Side-chain swaps in a minibinder against a fungal chitin-binding type-4 domain protein

The target, a chitin-binding type-4 domain-containing protein from Agaricomycetes: MFTKCFLITALAAIGASAHGVVTTPTPRGTGSTHKAACGAAVAKKLTDDLTGPIENSLAVVDSSTTDACNLLQCRGFTYADNKAKVQTYSVGDVVDFEIDLVAHHTGYANVSVIDLASNTAIERLFTWPVYADSTLGPSKWPKNDTEFSVTIPDVSSECATAGACAIQWFWYATENSQTYESCVDFVIG

The starting minibinder, 63 residues long: DFIEYLKEKLEEEEEKSKGSKKSNPIIIRIKYFIQLDSQVDPDQKETAIEIYREFFKELMKKL

Co-folded model of the target and the binder:
């Protein structure tokens, strides 16, 4: 963890320091559909630092960025580019998550089943009213900020087709106005 | 409030872009903040709105 002074210095010195991303299960990543939808500049910003805040891409939005670029759904990554990563779950499965939380910026977070067509949460699976608390030293960091499990709810009618749903980890670092999203594609099978 | 300001601004920018096939970066940025507000839990919105407002102002200076 960085102290306030060291965090500022580290971010300035590194420039691309990561803050957080889902590492397990395997999350969505970039691909040709993402690049076409968002344009080269936005797609590069979101890919050069997979764990950086989504807001960094807003500074480079240009006329090549299309309405299909949905930055607040899975970081703009698409199901079309991630079909090989779809997990098959049954109702009641316990799914272990690991988050790479590189820097602590106090905010809140949740994990939800997202209806991808509407971009709305249909089931809340986990909630942190306080997440990545920057006032805590490393010995006091809650383990469940980075290692936790969710139980797959009965979304069998909504999530029976690959591409209909994803599990989204959402972190809004209110401390510094930074948003992080990572998605795990899944189907109830 | 700031979200209502953004919605009004969005309507203005959509009217300016009516009939254009080119993407409008201002529209994309405005829609981002409107969507972000919809994803922010109610008990966080007062703090978040002030932060969005300052970030939006800085972002729009580059246009």
């Amino acid at each position: 963890m960085f102290t306030k002074c060291f965090l500022i210095t580290a971010l300035a010195a590194i420039g691309a320091s990561a803050h957080g991303v889902v590492t397990t299960p395997t999350p969505r990543g970039t691909g040709s559909t993402h690049k076409a939808a968002c344009g080269a500049a936005v797609a590069k910003k979101l890919t050069d630092d997979l764990t950086g805040p989504i807001e960094n891409s807003l500074a480079v939005v240009d006329s090549s960025t299309t309405d299909a670029c949905n930055l607040l759904q899975c970081r703009g990554f698409t199901y079309a580019d991630n079909k090989a990563k779809v997990q098959t779950y049954s109702v009641g499965d316990v799914v272990d998550f690991e988050i790479d939380l590189v820097a602590h910026h106090t905010g809140y977070a949740n994990v939800s089943v997202i209806d991808l067509a509407s971009n709305t949460a249909i089931e809340r699976l986990f909630t942190w009213p306080v997440y990545a608390d920057s006032t805590l030293g490393p010995s006091k960091w809650p383990k469940n900020d980075t290692e936790f499990s969710v139980t797959i709810p009965d979304v069998s009618s909504e999530c029976a087709t690959a591409g209909a749903c994803a599990i989204q980890w959402f972190w809004y670092a209110t401390e510094n106005s930074q948003t992080y999203e990572s998605c795990v594609d899944f189907v109830i099978g | 409030d700031f979200i209502e300001y953004l919605k009004e601004k969005l309507e203005e920018e959509e009217e300016k872009s009516k009939g254009s096939k080119k993407s409008n970066p201002i529209i994309i940025r405005i829609k981002y903040f409107i969507q972000l507000d919809s994803q922010v839990d109610p008990d966080q919105k007062e703090t978040a709105i002030e932060i969005y407002r300052e970030f939006f102002k800085e972002l729009m200076k580059k246009l």

The site has two parts. One is a helix and its neighbouring loops, where the target presents I54, E55, L58, V61, L71 and L72. The other is a set of strands bearing aromatic Y108, F170 and Y172, with polar N110, R124 and S177. The binder meets the site with its second and third helices and adjoining loops.

All structures and binding effects here are computed, not measured. Each design makes swaps in the parent, the best binder so far, and is compared with it.

Q: If we introduce I28→F and Y32→F, both in the binder's second helix, should we expect improvement?

A: Yes, improvement is expected. F28 keeps isoleucine's contacts with target V61 and T65 and reaches on to C69 and L71. F32 gives up tyrosine's hydrogen bond to target E55 but stays against I54, E55, L58, L71 and L72. Phenyl rings plausibly suit this largely nonpolar patch, though we cannot credit either swap alone. Both go into the new parent.

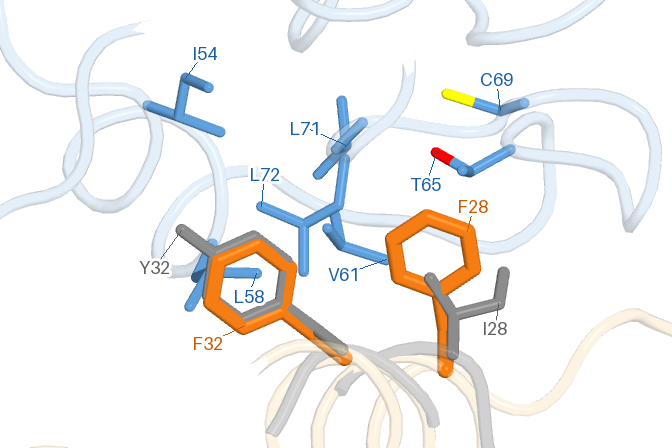
I28→F and Y32→F, with old side chains gray, new ones orange and target residues, including L58, V61 and L71, blue. Throughout, dashed lines are the polar contacts of just the one model drawn; the text counts only contacts that most of the models share.

Q: How should L59→S, in the third helix, rank against the parent?

A: Below it, by prediction. Leucine rests against target L58 and A59, whereas serine makes no lasting contact, and hydrogen bonds elsewhere disappear too. A short polar side chain probably cannot cover this nonpolar spot. The parent stays.

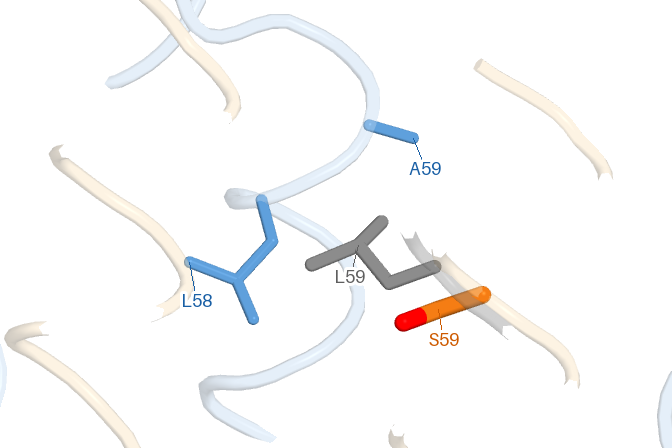
L59→S beside target L58 and A59.

Q: Does L36→I, in the second helix, gain or lose affinity?

A: It loses predicted affinity. Leucine touches target Y172, while isoleucine touches L72 and T179 instead. Hydrogen bonds to target T174 and Y172 appear, but those to N70 and the L72 backbone go. These side chains are isomers, so shape is the likely issue: isoleucine branches closer to the backbone. We keep leucine.

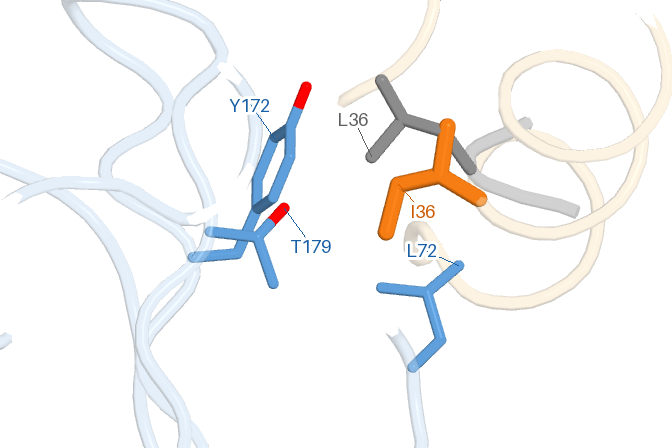
L36→I near target L72, Y172 and T179, with the old binder laid onto the new pose.

Q: Should we expect F55→M with L59→A to improve the third helix's fit?

A: No, expect a decline. Methionine keeps phenylalanine's contact with target E55 but misses S177, and alanine no longer reaches L58 and A59. The loss at binder position 59 echoes the serine design, although either swap could contribute. Neither is kept.

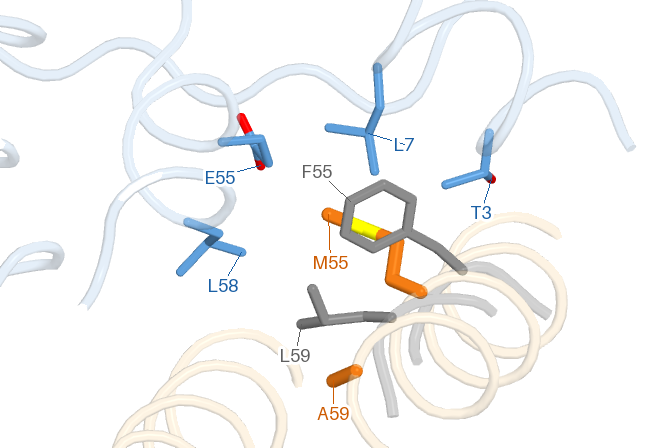
F55→M and L59→A near target E55 and L58, with the old binder laid onto the new pose.

Q: Where should F28→L rank?

A: About level with the parent in predicted binding. Leucine retains target V61 but loses T65, C69 and L71. The binder shifts, and its S23 and Q35 form new hydrogen bonds to the target backbone, which may compensate. The ring at 28 appears dispensable, but a tie leaves the parent in place.

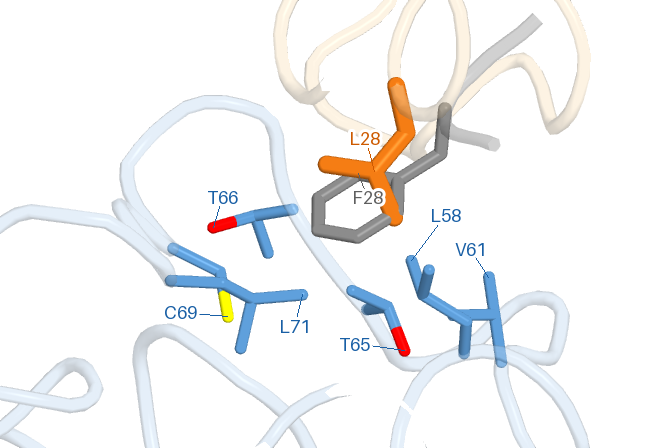
F28→L among target V61, T65, C69 and L71.

Q: Does F32→M gain or lose affinity?

A: The prediction is a large loss. Phenylalanine nestles among target I54, E55, L58, L71 and L72; with methionine, the binder cannot be placed reliably, so we have no new contacts to read. Perhaps a flexible chain cannot replace a broad, rigid ring here. F32 stays.

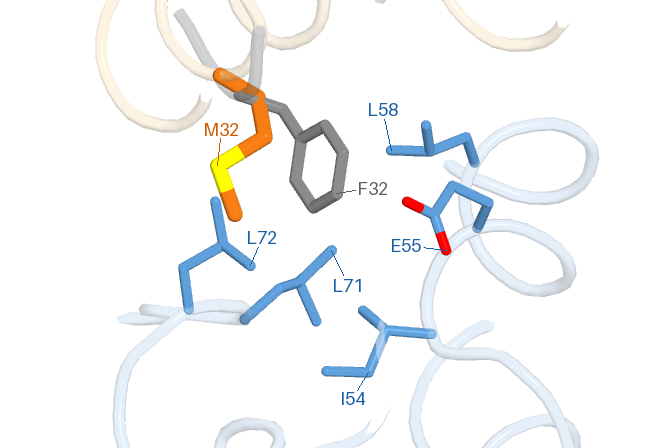
F32→M near target I54, L58 and L72, with the variant laid onto the earlier design's pose.

Q: If we introduce V40→I, in the loop between the second and third helices, should the binder improve?

A: Yes, we expect it to. Valine touches target Y108, and isoleucine holds that contact while extending to Y172. One extra carbon seems to let it bridge the tyrosines and bury more nonpolar surface. I40 joins the parent.

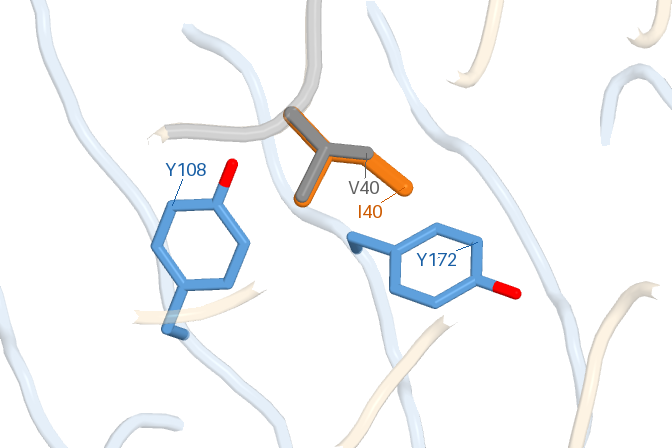
V40→I with target Y108 and Y172.

Q: How should S23→H with F33→W rank against this parent?

A: Below it in the modelling. In the loop before the second helix, serine hydrogen-bonds to the backbone of target S63 and T65; histidine instead touches T65 and bonds to D67. Tryptophan meets target L58 as phenylalanine did, but binder F55 and L59 lose their contacts with target E55 and L58. Added bulk may disturb the fit, though we cannot say at which position. We drop both.

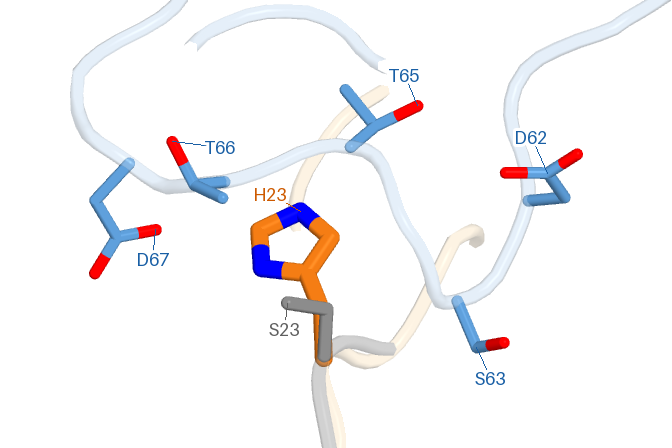
S23→H near target S63, T65 and D67.

Q: Does Q44→D, in the third helix, gain or lose affinity?

A: It is predicted to lose a great deal. Aspartate still touches target Y108 and adds T174, but binder I40 leaves Y108, and binder Q39 and D41 lose hydrogen bonds to target L72 and N110. A second negative charge close to D41 may unsettle the connecting loop. Glutamine remains.

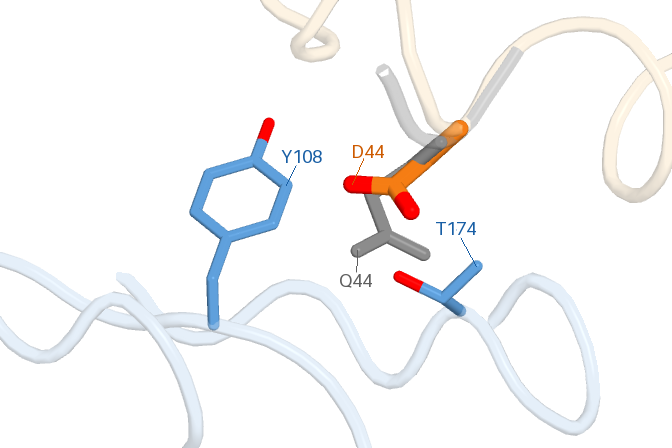
Q44→D near target Y108 and T174, with the old binder laid onto the new pose.

Q: With I40 now present, should we expect F32→M to help?

A: No, expect a steep decline. Methionine reaches target I54, E55, L58 and L72 but misses L71. The binder shifts, its S23 and P25 losing contacts with the target loop from V61 to T65. Touching most of the same residues is apparently no substitute for a ring, and F32 stays.

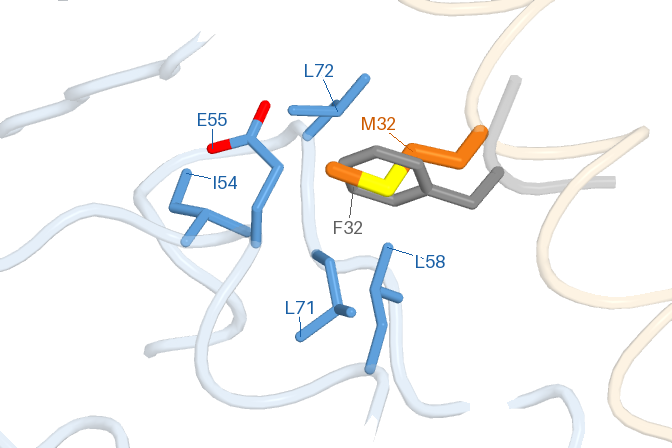
F32→M among target I54, E55, L58, L71 and L72.

Q: Where should I51→A, in the third helix, rank?

A: Above the parent, by prediction. Alanine keeps isoleucine's contacts with target T174 and S177, including a hydrogen bond from the binder backbone to S177, and adds Y172. Binder I40 now reaches target F170, binder Y52 meets Y172, and binder Q44 bonds to the backbone of target P129. The smaller side chain probably lets the helix settle closer. A51 is carried forward.

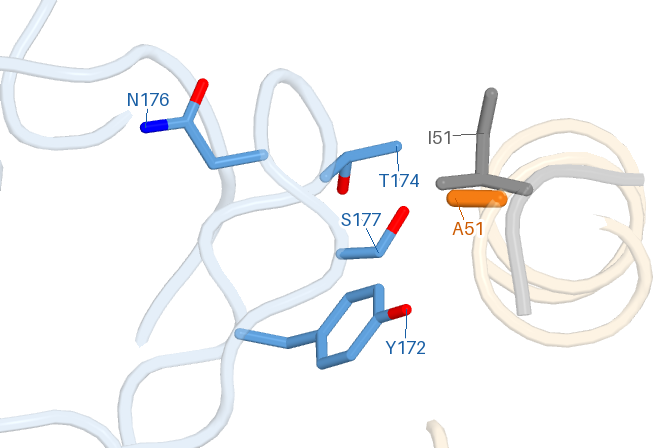
I51→A beside target Y172, T174 and S177.

Q: Does F32→W gain or lose affinity?

A: Neither; predicted affinity is about conserved. Tryptophan touches the same target residues as phenylalanine, I54, E55, L58, L71 and L72. This patch seems to accept a larger aromatic without rewarding it. The parent is unchanged.

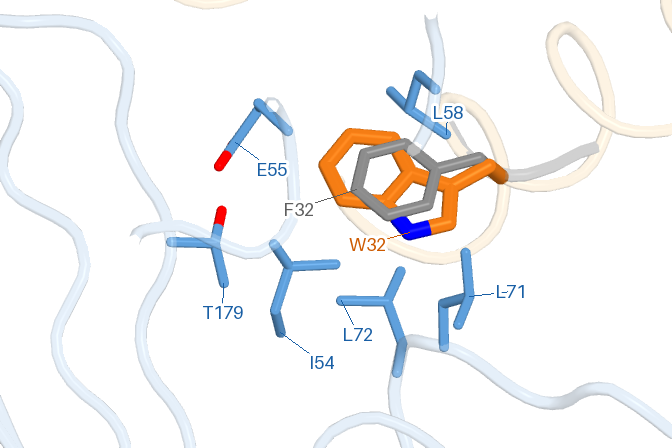
F32→W among target I54, L58, L71 and L72.

Q: If we introduce R29→I in the second helix, should we expect improvement?

A: No, expect no meaningful change. Arginine hydrogen-bonds to the backbone of target L58 and V61, while isoleucine only grazes L58. Those bonds may be worth little because water can make similar ones. With nothing gained, R29 stays.

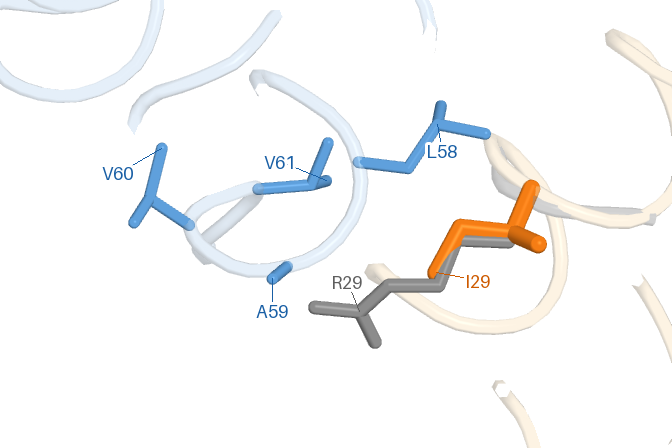
R29→I near target L58 and V61.

Q: How should R29→Q with I40→W rank?

A: Far below the parent in predicted binding. Glutamine keeps the bond to target L58's backbone but loses V61. Tryptophan touches only target Y172, giving up isoleucine's Y108 and F170, and binder L36 and A51 lose Y172. Since position 29 tolerated isoleucine, an oversized W40 is the likelier cause, though it is not tested alone. Neither swap is kept.

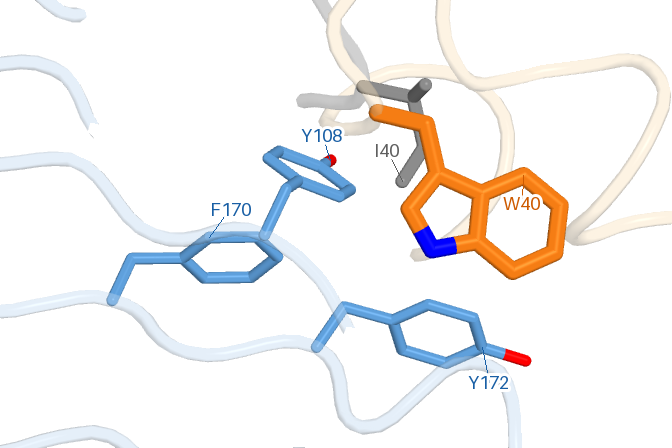
I40→W with target Y108, F170 and Y172.

Q: Does L36→N gain or lose affinity?

A: It suffers a large predicted loss. Asparagine touches target L72 and hydrogen-bonds to T179, but abandons Y172. Binder I40 also loses target F170, and binder D41 and Q44 lose hydrogen bonds. Both replacements at 36 forfeit Y172, which suggests that leucine's shape and nonpolar character suit that ring. Leucine stays.

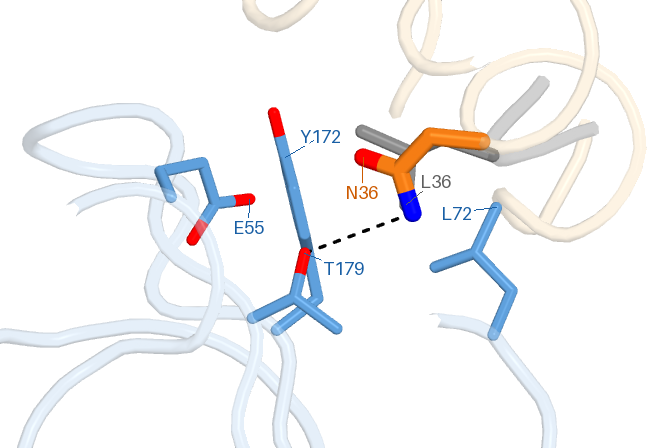
L36→N near target L72, Y172 and T179.

Q: Should we expect F33→R with L63→I, at the binder's C-terminus, to bring improvement?

A: No, a sharp decline is expected. Phenylalanine lies against target L58, whereas arginine finds no stable partner. Binder L63 only brushes target A59, and isoleucine makes no steady contact. Trading a nonpolar ring for a charge at 33 looks the costlier change, but this design cannot separate them. We discard both.

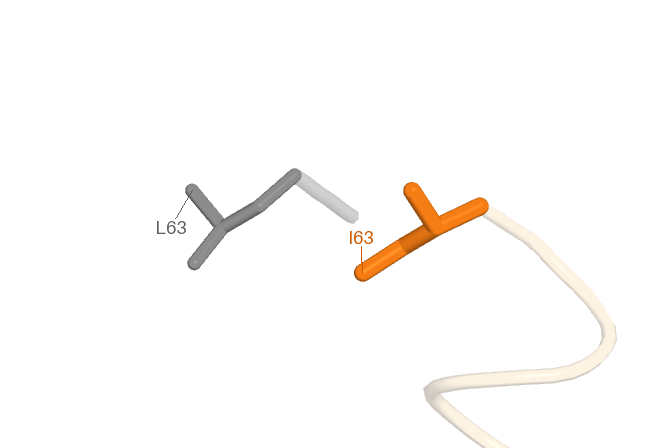
L63→I, with the old binder laid onto the new pose and no target residue close enough to draw.

Q: How should F32→I with F33→N rank?

A: Far below the parent, according to the prediction. Both rings normally meet target L58, and F32 covers the surrounding patch. Without them, no dependable binding arrangement emerges. That fits a need for an aromatic at 32, though the swaps cannot be judged separately. The parent stands.

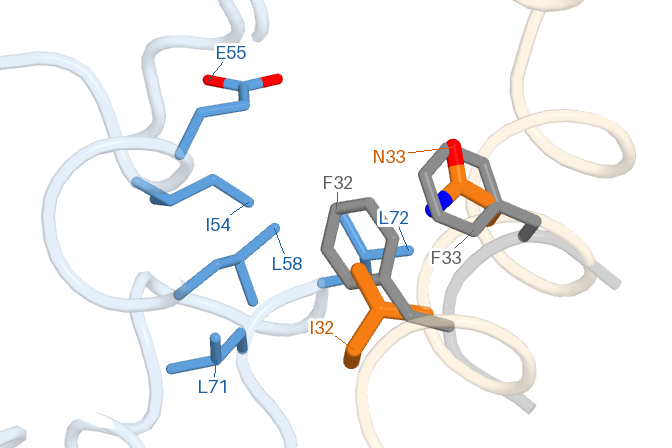
F32→I and F33→N with target I54, E55, L58, L71 and L72.

The best design overall carries I28→F, Y32→F, V40→I and I51→A. It is predicted to bind far better than the start, with a confidently modelled interface.

Its sequence: DFIEYLKEKLEEEEEKSKGSKKSNPIIFRIKFFIQLDSQIDPDQKETAIEAYREFFKELMKKL

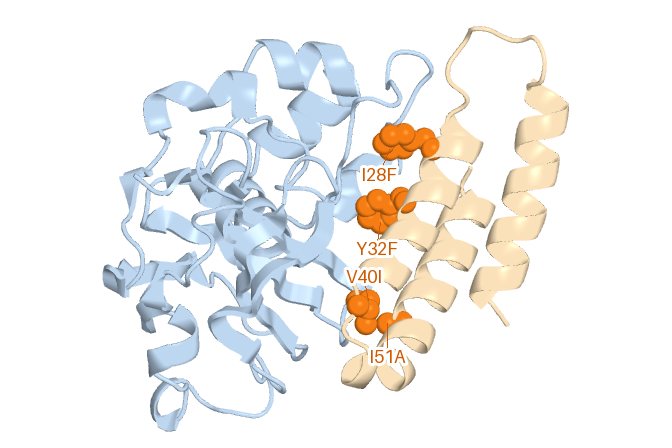
The whole final complex, target pale blue and binder pale orange, with side chains that differ from the start as orange spheres.

What does this target want from a binder? Against its I54, L58, L71 and L72, the predictions favor an aromatic at binder position 32, with phenylalanine and tryptophan about equal. Binder L59 supplies nonpolar cover for target L58 and A59. Binder F33 and F55 are sensible to keep, although neither is changed alone. Binder position 28 accepts phenylalanine or leucine, and 29 arginine or isoleucine.

Around the target's Y108, F170 and Y172, the predictions favor carefully sized nonpolar side chains: leucine at binder position 36, isoleucine at 40 and a small alanine at 51. Beside them they favor neutral glutamine at 44, while binder D41, never varied, holds a modelled salt bridge to target R124.

They argue against methionine at 32, isoleucine or asparagine at 36, aspartate at 44 and a short side chain at 59. Less certainly, because these come in paired swaps, they also discourage tryptophan at 40 and polar or charged residues at 33.